# Mutating a nanobody against NAD(P)H dehydrogenase (quinone)

The target is NAD(P)H dehydrogenase (quinone) from Caminicella sporogenes.

Target sequence: MKIAIIYHSETGNTQKVANLIAKGVEKIEGVEAKCMSIDNVDKEFIEDAKAVFFGTPTYAGSYSWQMKKWLDTCKLKLAGKVGCVFATENYLGGGADNAELALLSELLVKGMFVYSVGSSEGKPYTHFGAVCIKDGDEDQKKRVEIFAERVAKNVKKLFNE

Starting nanobody, numbered sequentially rather than by an antibody scheme: QVQLQESGGGLVQAGSSLRLACAATGSIFKIDEMGWYRQAPGKQRGMVAIIYSDGGTDYADSVKGRFTISRDNAKNTVYLQMNSLKPEDTATYYCHAFIATDPEYPGQTLLYWGQGTQVTVSS

Computed backbone of the complex, before any changes:
Amino acid sequence: MKIAIIYHSETGNTQKVANLIAKGVEKIEGVEAKCMSIDNVDKEFIEDAKAVFFGTPTYAGSYSWQMKKWLDTCKLKLAGKVGCVFATENYLGGGADNAELALLSELLVKGMFVYSVGSSEGKPYTHFGAVCIKDGDEDQKKRVEIFAERVAKNVKKLFNE
Amino acid sequence: QVQLQESGGGLVQAGSSLRLACAATGSIFKIDEMGWYRQAPGKQRGMVAIIYSDGGTDYADSVKGRFTISRDNAKNTVYLQMNSLKPEDTATYYCHAFIATDPEYPGQTLLYWGQGTQVTVSS
């Protein structure tokens, strides 16, 4: 089962969190993850993926204009896949939750089944998706990996994989 | 084809040192990240140390000040110097790396794991 991880990163923080997502989903047997910058995606891998994670820095309380441009110009069939988000911010209360909600709303319009596990599997809660302050402290990194692992487990069940 | 090969594990007494090595071989264009995870029996695999392409490092709180990660870019090799070893450090240590294999697509990386090397620290 393929899971794509697509991110926008200028300082490397969101890329490092994307790598944590990959580590988390590959804990599930039979899962193959691929990390991709929006500047250079593997279209064939995304088309074959059952789930796609989208990662963004928080710019002015929303997801980046570069991720927005990529999504607006994307010709790929995302409809019917599971859509998941993660975000980075520079400090506590930096707007990452709002960036995630804004990104999730676009995934819904594209016909994706959005999923975050939320509070459904106990602590740590992931609400809308994983958030890190910069590249994340140890607890934030663990939460990212748990979020990704739980998503992959439930996506595998959903597609009877 | 990319492979990660760990070495340097073994059985030692508490307070001893070990140095783990992990060499990446095969079709390698760029290594974005390398590091070490460990798994003790009955526990989940957890982060030990990560070294990034910019030379930045991260450590688990349980190993800070005792373990040092370093990288030899010419050999595509990461090292973990483990000092003042404790029985709680007993685990299988897994190397990992994020590697771009195609120079036309440098922003596309795959995660590779080593097979693991056993570290056992006796009292």

All structures and binding effects described here are predicted by computer, not measured in a laboratory.

## Design 1: Glu33Asp

In the starting nanobody, Glu33 of CDR1 hydrogen-bonds to target Asn19 and forms a salt bridge with target Lys23. Shortening it to aspartate has a strongly negative predicted effect. No reliable binding pose emerges, perhaps because the carboxylate, on a side chain one carbon shorter, cannot reach both partners.

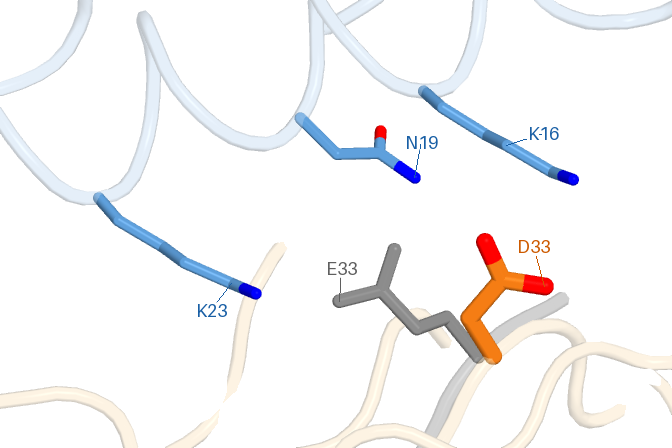
Glu33Asp overlaid on the earlier pose, with the old side chain gray, the new one orange, and target Lys16, Asn19 and Lys23 blue. These views use one predicted model apiece and draw its polar contacts as dashes; some don't hold up in repeat predictions, and the text doesn't count them.

## Design 2: Tyr52Ala and Phe98Val

Two binder aromatics shrink: Tyr52 in CDR2, which rests against target Lys16, and Phe98 in CDR3, which covers Asn19, Ala22 and Lys23 on a target helix. The modelled interaction gets much weaker. The nanobody cannot be placed with confidence, and lost packing at either position could be responsible.

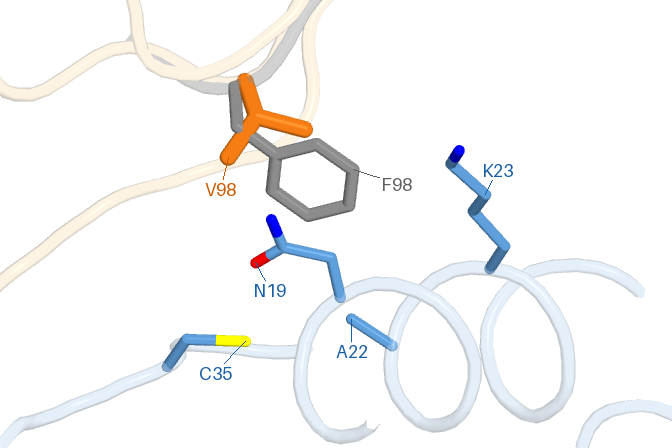
Phe98Val with target Asn19, Ala22, Lys23 and Cys35.

## Design 3: Tyr52Glu and Gly107Asp

Acidic residues replace binder Tyr52, the neighbour of target Lys16, and CDR3's Gly107, whose backbone hydrogen-bonds to that of target Ser37. By the model, this design is far less likely to bind. Its pose is uncertain, leaving both the missing ring and a disturbed backbone pairing as possible causes.

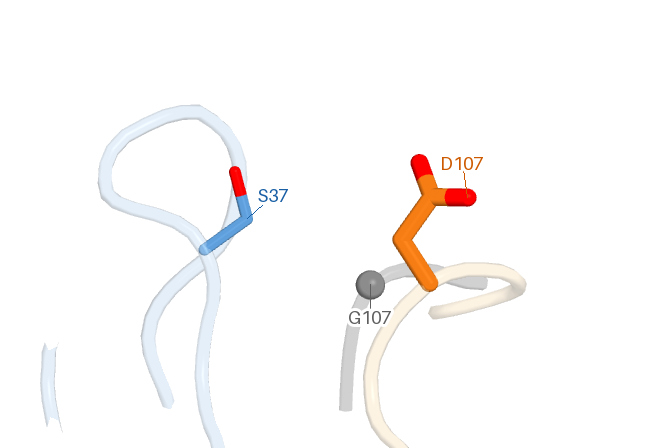
Gly107Asp overlaid on the earlier pose, beside target Ser37.

## Design 4: Asp58Phe and Phe98Trp

Asp58 in CDR2, which salt-bridges target Lys141 but lies near the like-charged target Asp135, becomes phenylalanine. Binder Phe98, on the target helix, grows to tryptophan. The result is expected to be a much weaker binder. No dependable pose is found; phenylalanine cannot keep the salt bridge, and tryptophan may be too bulky.

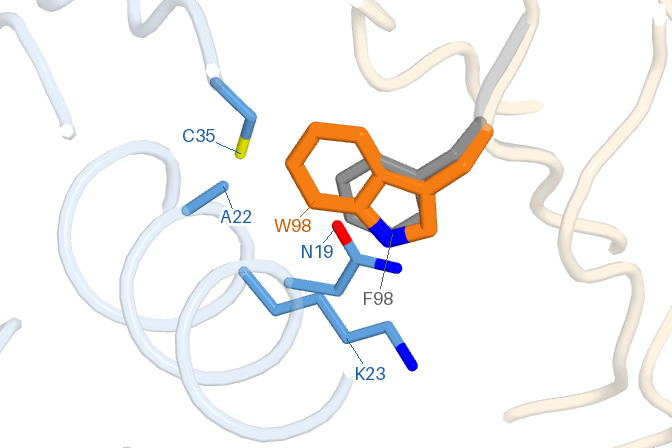
Phe98Trp overlaid on the earlier pose, with target Asn19, Ala22 and Lys23.

## Design 5: Leu110Glu

Leu110 in CDR3 lies against Lys34 on a target strand. With glutamate in its place, the predicted effect is strongly positive, and this design replaces the starting nanobody as the current lead.

Glu110 still leans on target Lys34, although it also approaches the negative target Glu32. A long polar side chain may suit this charged patch better than leucine, but the contacts do not fully explain so large a gain.

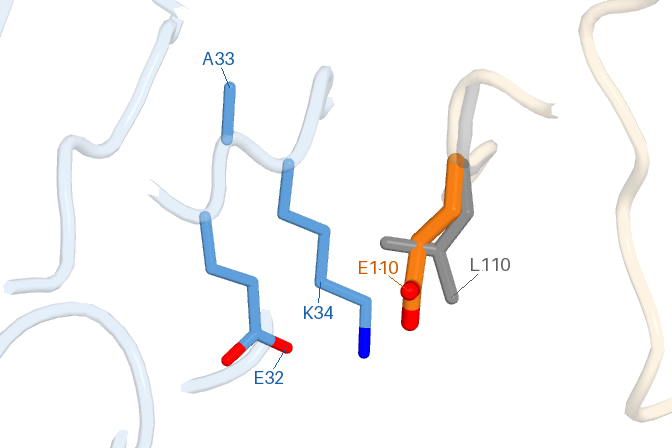
Leu110Glu with target Glu32, Ala33 and Lys34.

## Design 6: Thr109Met

Methionine replaces CDR3's Thr109, which pairs backbone to backbone with target Cys35. Compared with the current lead, the modelled interaction gets far weaker. There is no trustworthy pose to inspect, but threonine's branched side chain favors an extended backbone and may help hold this pairing in shape.

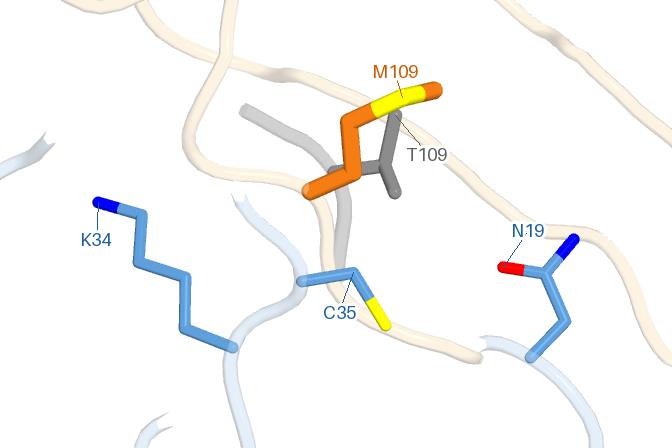
Thr109Met overlaid on the earlier pose, with target Asn19, Lys34 and Cys35.

## Design 7: Tyr52Ile and Gly107Leu

Aliphatic residues take over from binder Tyr52, against target Lys16, and binder Gly107, paired with target Ser37. The predicted effect is large and negative. The model offers no convincing pose. Isoleucine may substitute poorly for a flat ring, or leucine may crowd the backbone pairing.

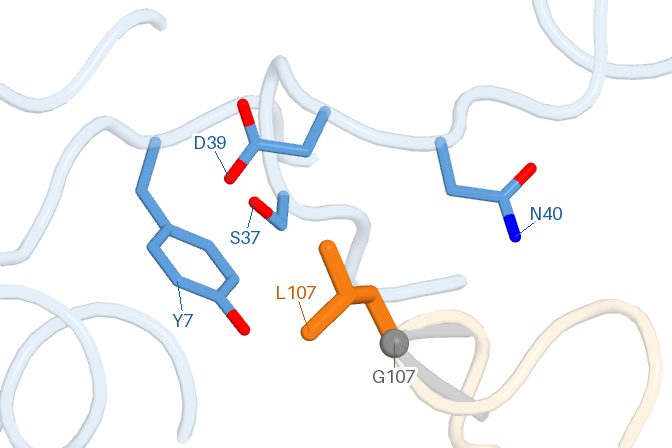
Gly107Leu overlaid on the earlier pose, with target Tyr7, Ser37, Asp39 and Asn40.

## Design 8: Phe98Asn and Gly107Leu

Binder Phe98, which spans target Asn19, Ala22 and Lys23, becomes asparagine, while leucine again replaces the glycine facing target Ser37. The model makes binding much less likely and leaves the pose unresolved. A small amide probably covers the helix poorly, though its effect cannot be separated from the leucine's.

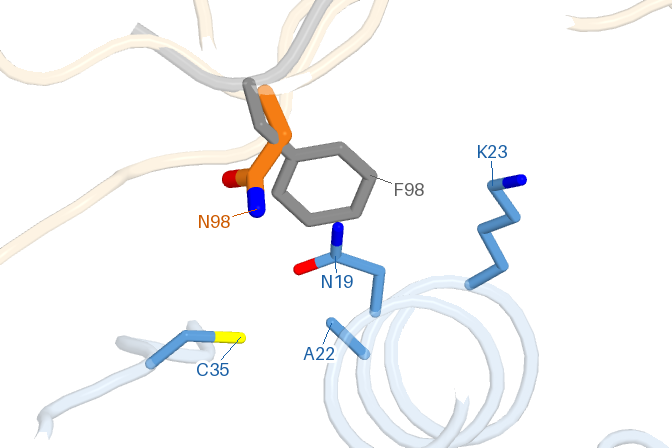
Phe98Asn overlaid on the earlier pose, with target Asn19, Ala22 and Lys23.

## Design 9: Thr109Arg

Binder Thr109, the backbone partner of target Cys35, now becomes arginine. This design is expected to be a far weaker binder than the current lead.

Yet Arg109 keeps the backbone bond, hydrogen-bonds to target Tyr7 and Asn19, and touches target Tyr7, Gln15 and Cys35. Binder Glu110 even gains a salt bridge with target Lys34. These contacts do not explain the loss; as with methionine, threonine's backbone preference may be what is missing.

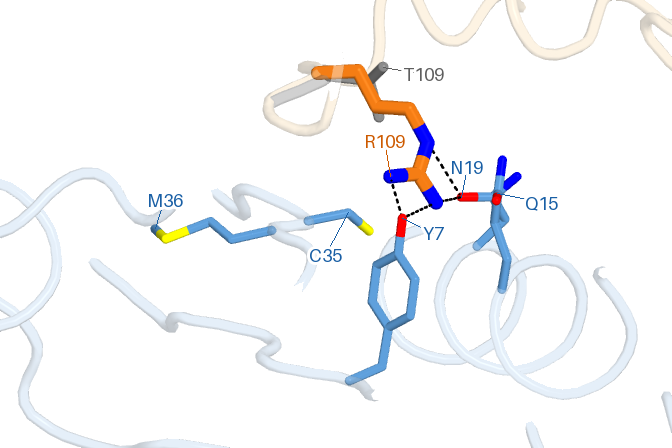
Thr109Arg with target Tyr7, Gln15, Asn19 and Cys35.

## Design 10: Tyr52Phe and Glu104Asp

Binder Tyr52, against target Lys16, loses its hydroxyl, and CDR3's Glu104, which only grazes target Asn40, is shortened. The modelled interaction gets weaker. Phe52 still rests on target Lys16, and Asp104 makes a backbone hydrogen bond to target Asn40, so the contacts reveal no clear cause in either mutation.

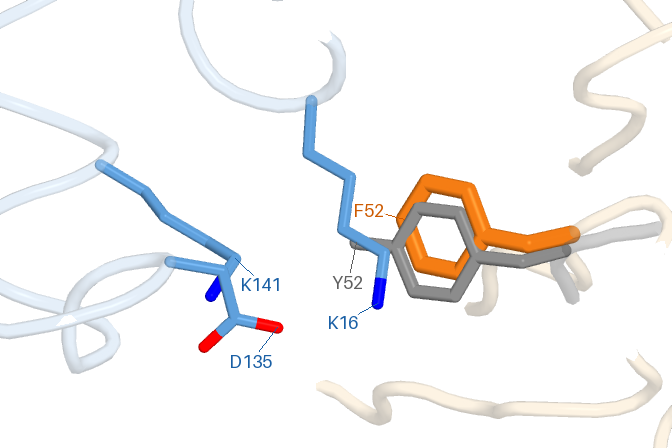
Tyr52Phe with target Lys16, Asp135 and Lys141.

## Design 11: Asp32Thr and Glu104Arg

Threonine replaces CDR1's Asp32, which hydrogen-bonds to target Gln15, and arginine replaces binder Glu104, at the edge of target Asn40. The predicted effect is positive, and both mutations join Glu110 in the current lead.

Thr32 only brushes target Gln15 and Asn19, and Arg104 hardly meets target Asn40. Elsewhere, binder Asp54 gains a salt bridge with target Lys16. That bridge or the binder's reduced negative charge may help, but neither mutation can be credited alone.

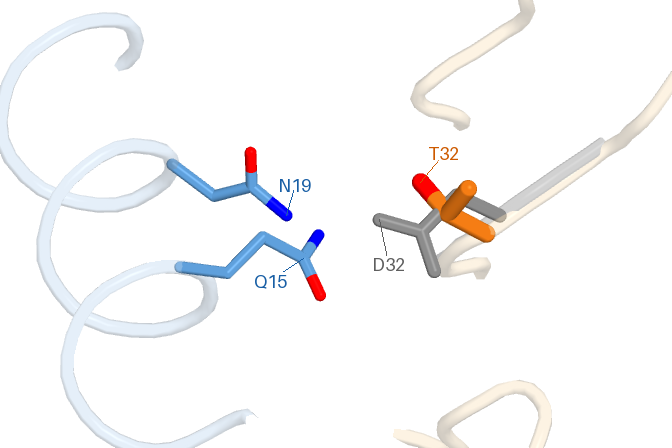
Asp32Thr with target Gln15 and Asn19.

## Design 12: Asp58Ser and Phe98Tyr

Binder Asp58, salt-bridged to target Lys141, becomes serine, and binder Phe98 gains a hydroxyl where it meets target Asn19, Ala22 and Lys23. By the model, the design is much less likely to bind. No pose is well supported; the lost charge, the added hydroxyl or both could be at fault.

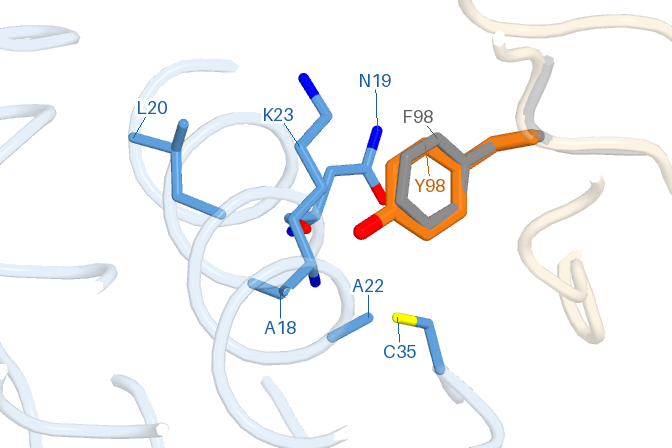
Phe98Tyr overlaid on the earlier pose, with target Asn19, Leu20, Ala22 and Lys23.

## Design 13: Tyr52Glu

Glutamate replaces the binder's Tyr52 ring on target Lys16, this time as the only mutation. The predicted effect is strongly negative.

Despite its complementary charge, Glu52 makes no lasting target contact. The salt bridge from binder Asp54 to target Lys16 disappears, as does a hydrogen bond from framework Tyr37 to target Lys23. The ring plausibly steadies the hydrocarbon stem of Lys16, a job that charge cannot do.

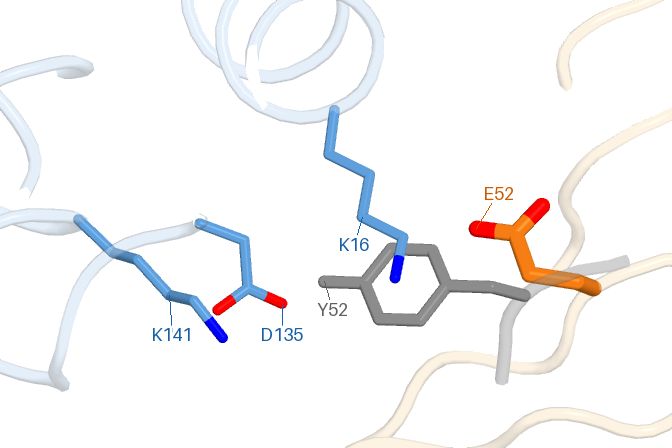
Tyr52Glu with target Lys16, Asp135 and Lys141.

## Design 14: Tyr105Gln and Glu110Arg

In CDR3, Tyr105, which lies against target Asn40, becomes glutamine, and Glu110, near the like-charged target Glu32, becomes arginine. This design is expected to be a stronger binder and becomes the current lead.

Gln105 keeps the packing and adds a hydrogen bond to target Asn40, which also gains contacts with binder Gly107 and Gln108. Arg110 salt-bridges target Glu32, though it sits near the positive target Lys34. Either the richer hydrogen bonding or the new charge pair may account for the gain.

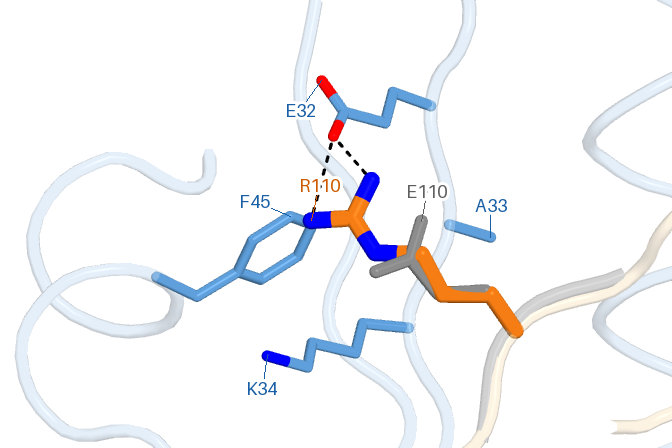
Glu110Arg with target Glu32, Ala33, Lys34 and Phe45.

## Design 15: Glu33Ser

Serine replaces binder Glu33, the partner of target Asn19 and Lys23. The modelled interaction becomes much weaker.

The pose shifts, leaving Ser33 in only faint contact with target Gln15. Binder Tyr37 loses its hydrogen bond to target Lys23, and binder Met47 and Asp58 no longer pack against target Lys141. Together with Glu33Asp, this suggests that the position needs both charge and reach.

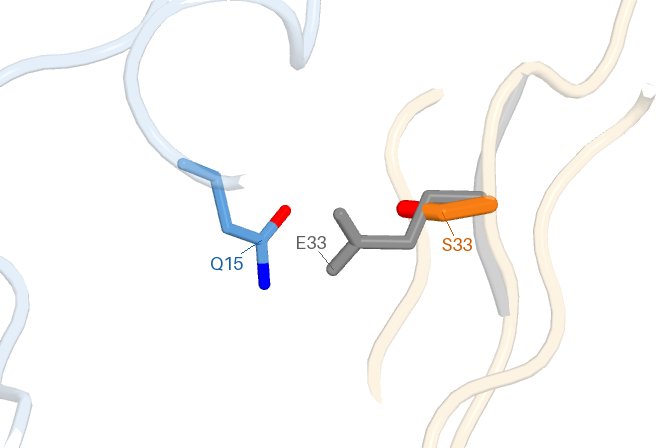
Glu33Ser near target Gln15, with the previous binder overlaid on the new pose.

## Design 16: Arg104His

Binder Arg104, which just skims target Asn40, becomes histidine. The predicted effect is essentially neutral, and the current lead keeps arginine. His104 is just as peripheral, which probably explains why the swap matters so little.

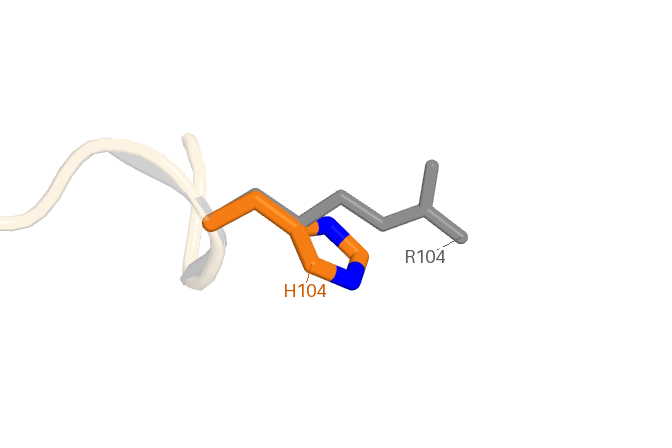
Arg104His, with no target residue near enough to draw.

## Design 17: Phe98Tyr

Binder Phe98, over target Asn19, Ala22 and Lys23, becomes tyrosine with no accompanying mutation. Binding is far less likely, according to the model.

Tyr98 hydrogen-bonds to the backbone of target Asn19 but no longer covers target Ala22, and binder Asp54 loses its bridge to target Lys16. The hydroxyl seems to disturb a close nonpolar fit.

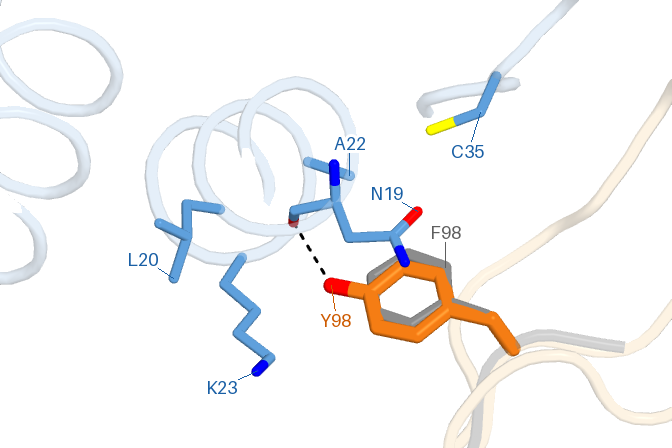
Phe98Tyr with target Asn19, Leu20, Ala22 and Lys23.

## The final design

Design 14 is the best overall and is expected to be a much stronger binder than the starting nanobody. Relative to that start, it carries Asp32Thr, Glu104Arg, Tyr105Gln and Leu110Arg.

Final sequence: QVQLQESGGGLVQAGSSLRLACAATGSIFKITEMGWYRQAPGKQRGMVAIIYSDGGTDYADSVKGRFTISRDNAKNTVYLQMNSLKPEDTATYYCHAFIATDPRQPGQTRLYWGQGTQVTVSS

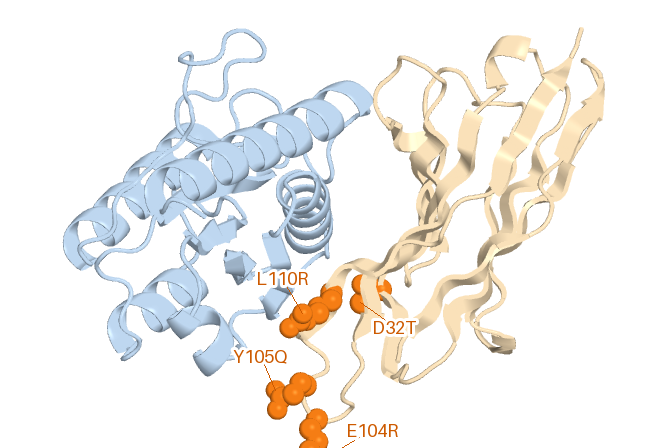
The final complex, with the target pale blue, the binder pale orange and the side chains that differ from the start as orange spheres.

## What this target wants from a binder

Along the target helix from Lys16 to Lys23, the predictions favor a long acidic side chain at binder position 33, tyrosine at 52 and phenylalanine at 98. Binder Tyr37, His96 and Leu111 also surround target Lys23, though they go untested. Binder Asp54 and Asp58 pair with target Lys16 and Lys141, respectively.

Along the target strand and the loop after it, the predictions favor keeping binder Gly107 and Thr109 for backbone pairing, with the untested Gln108 hydrogen-bonding to the target between them. Binder position 110 does better with a long charged residue than with leucine, and best as arginine alongside Gln105. Binder Thr32 with either arginine or histidine at 104 suits the fringe.

The predictions argue against shortening binder Glu33, removing the ring at 52, adding a hydroxyl at 98 or placing long side chains at 109. Replacing binder Asp58 or Gly107, or otherwise resizing Phe98, also fares badly, though only in paired mutations. Extra modelled contacts alone are no reason to expect tighter binding.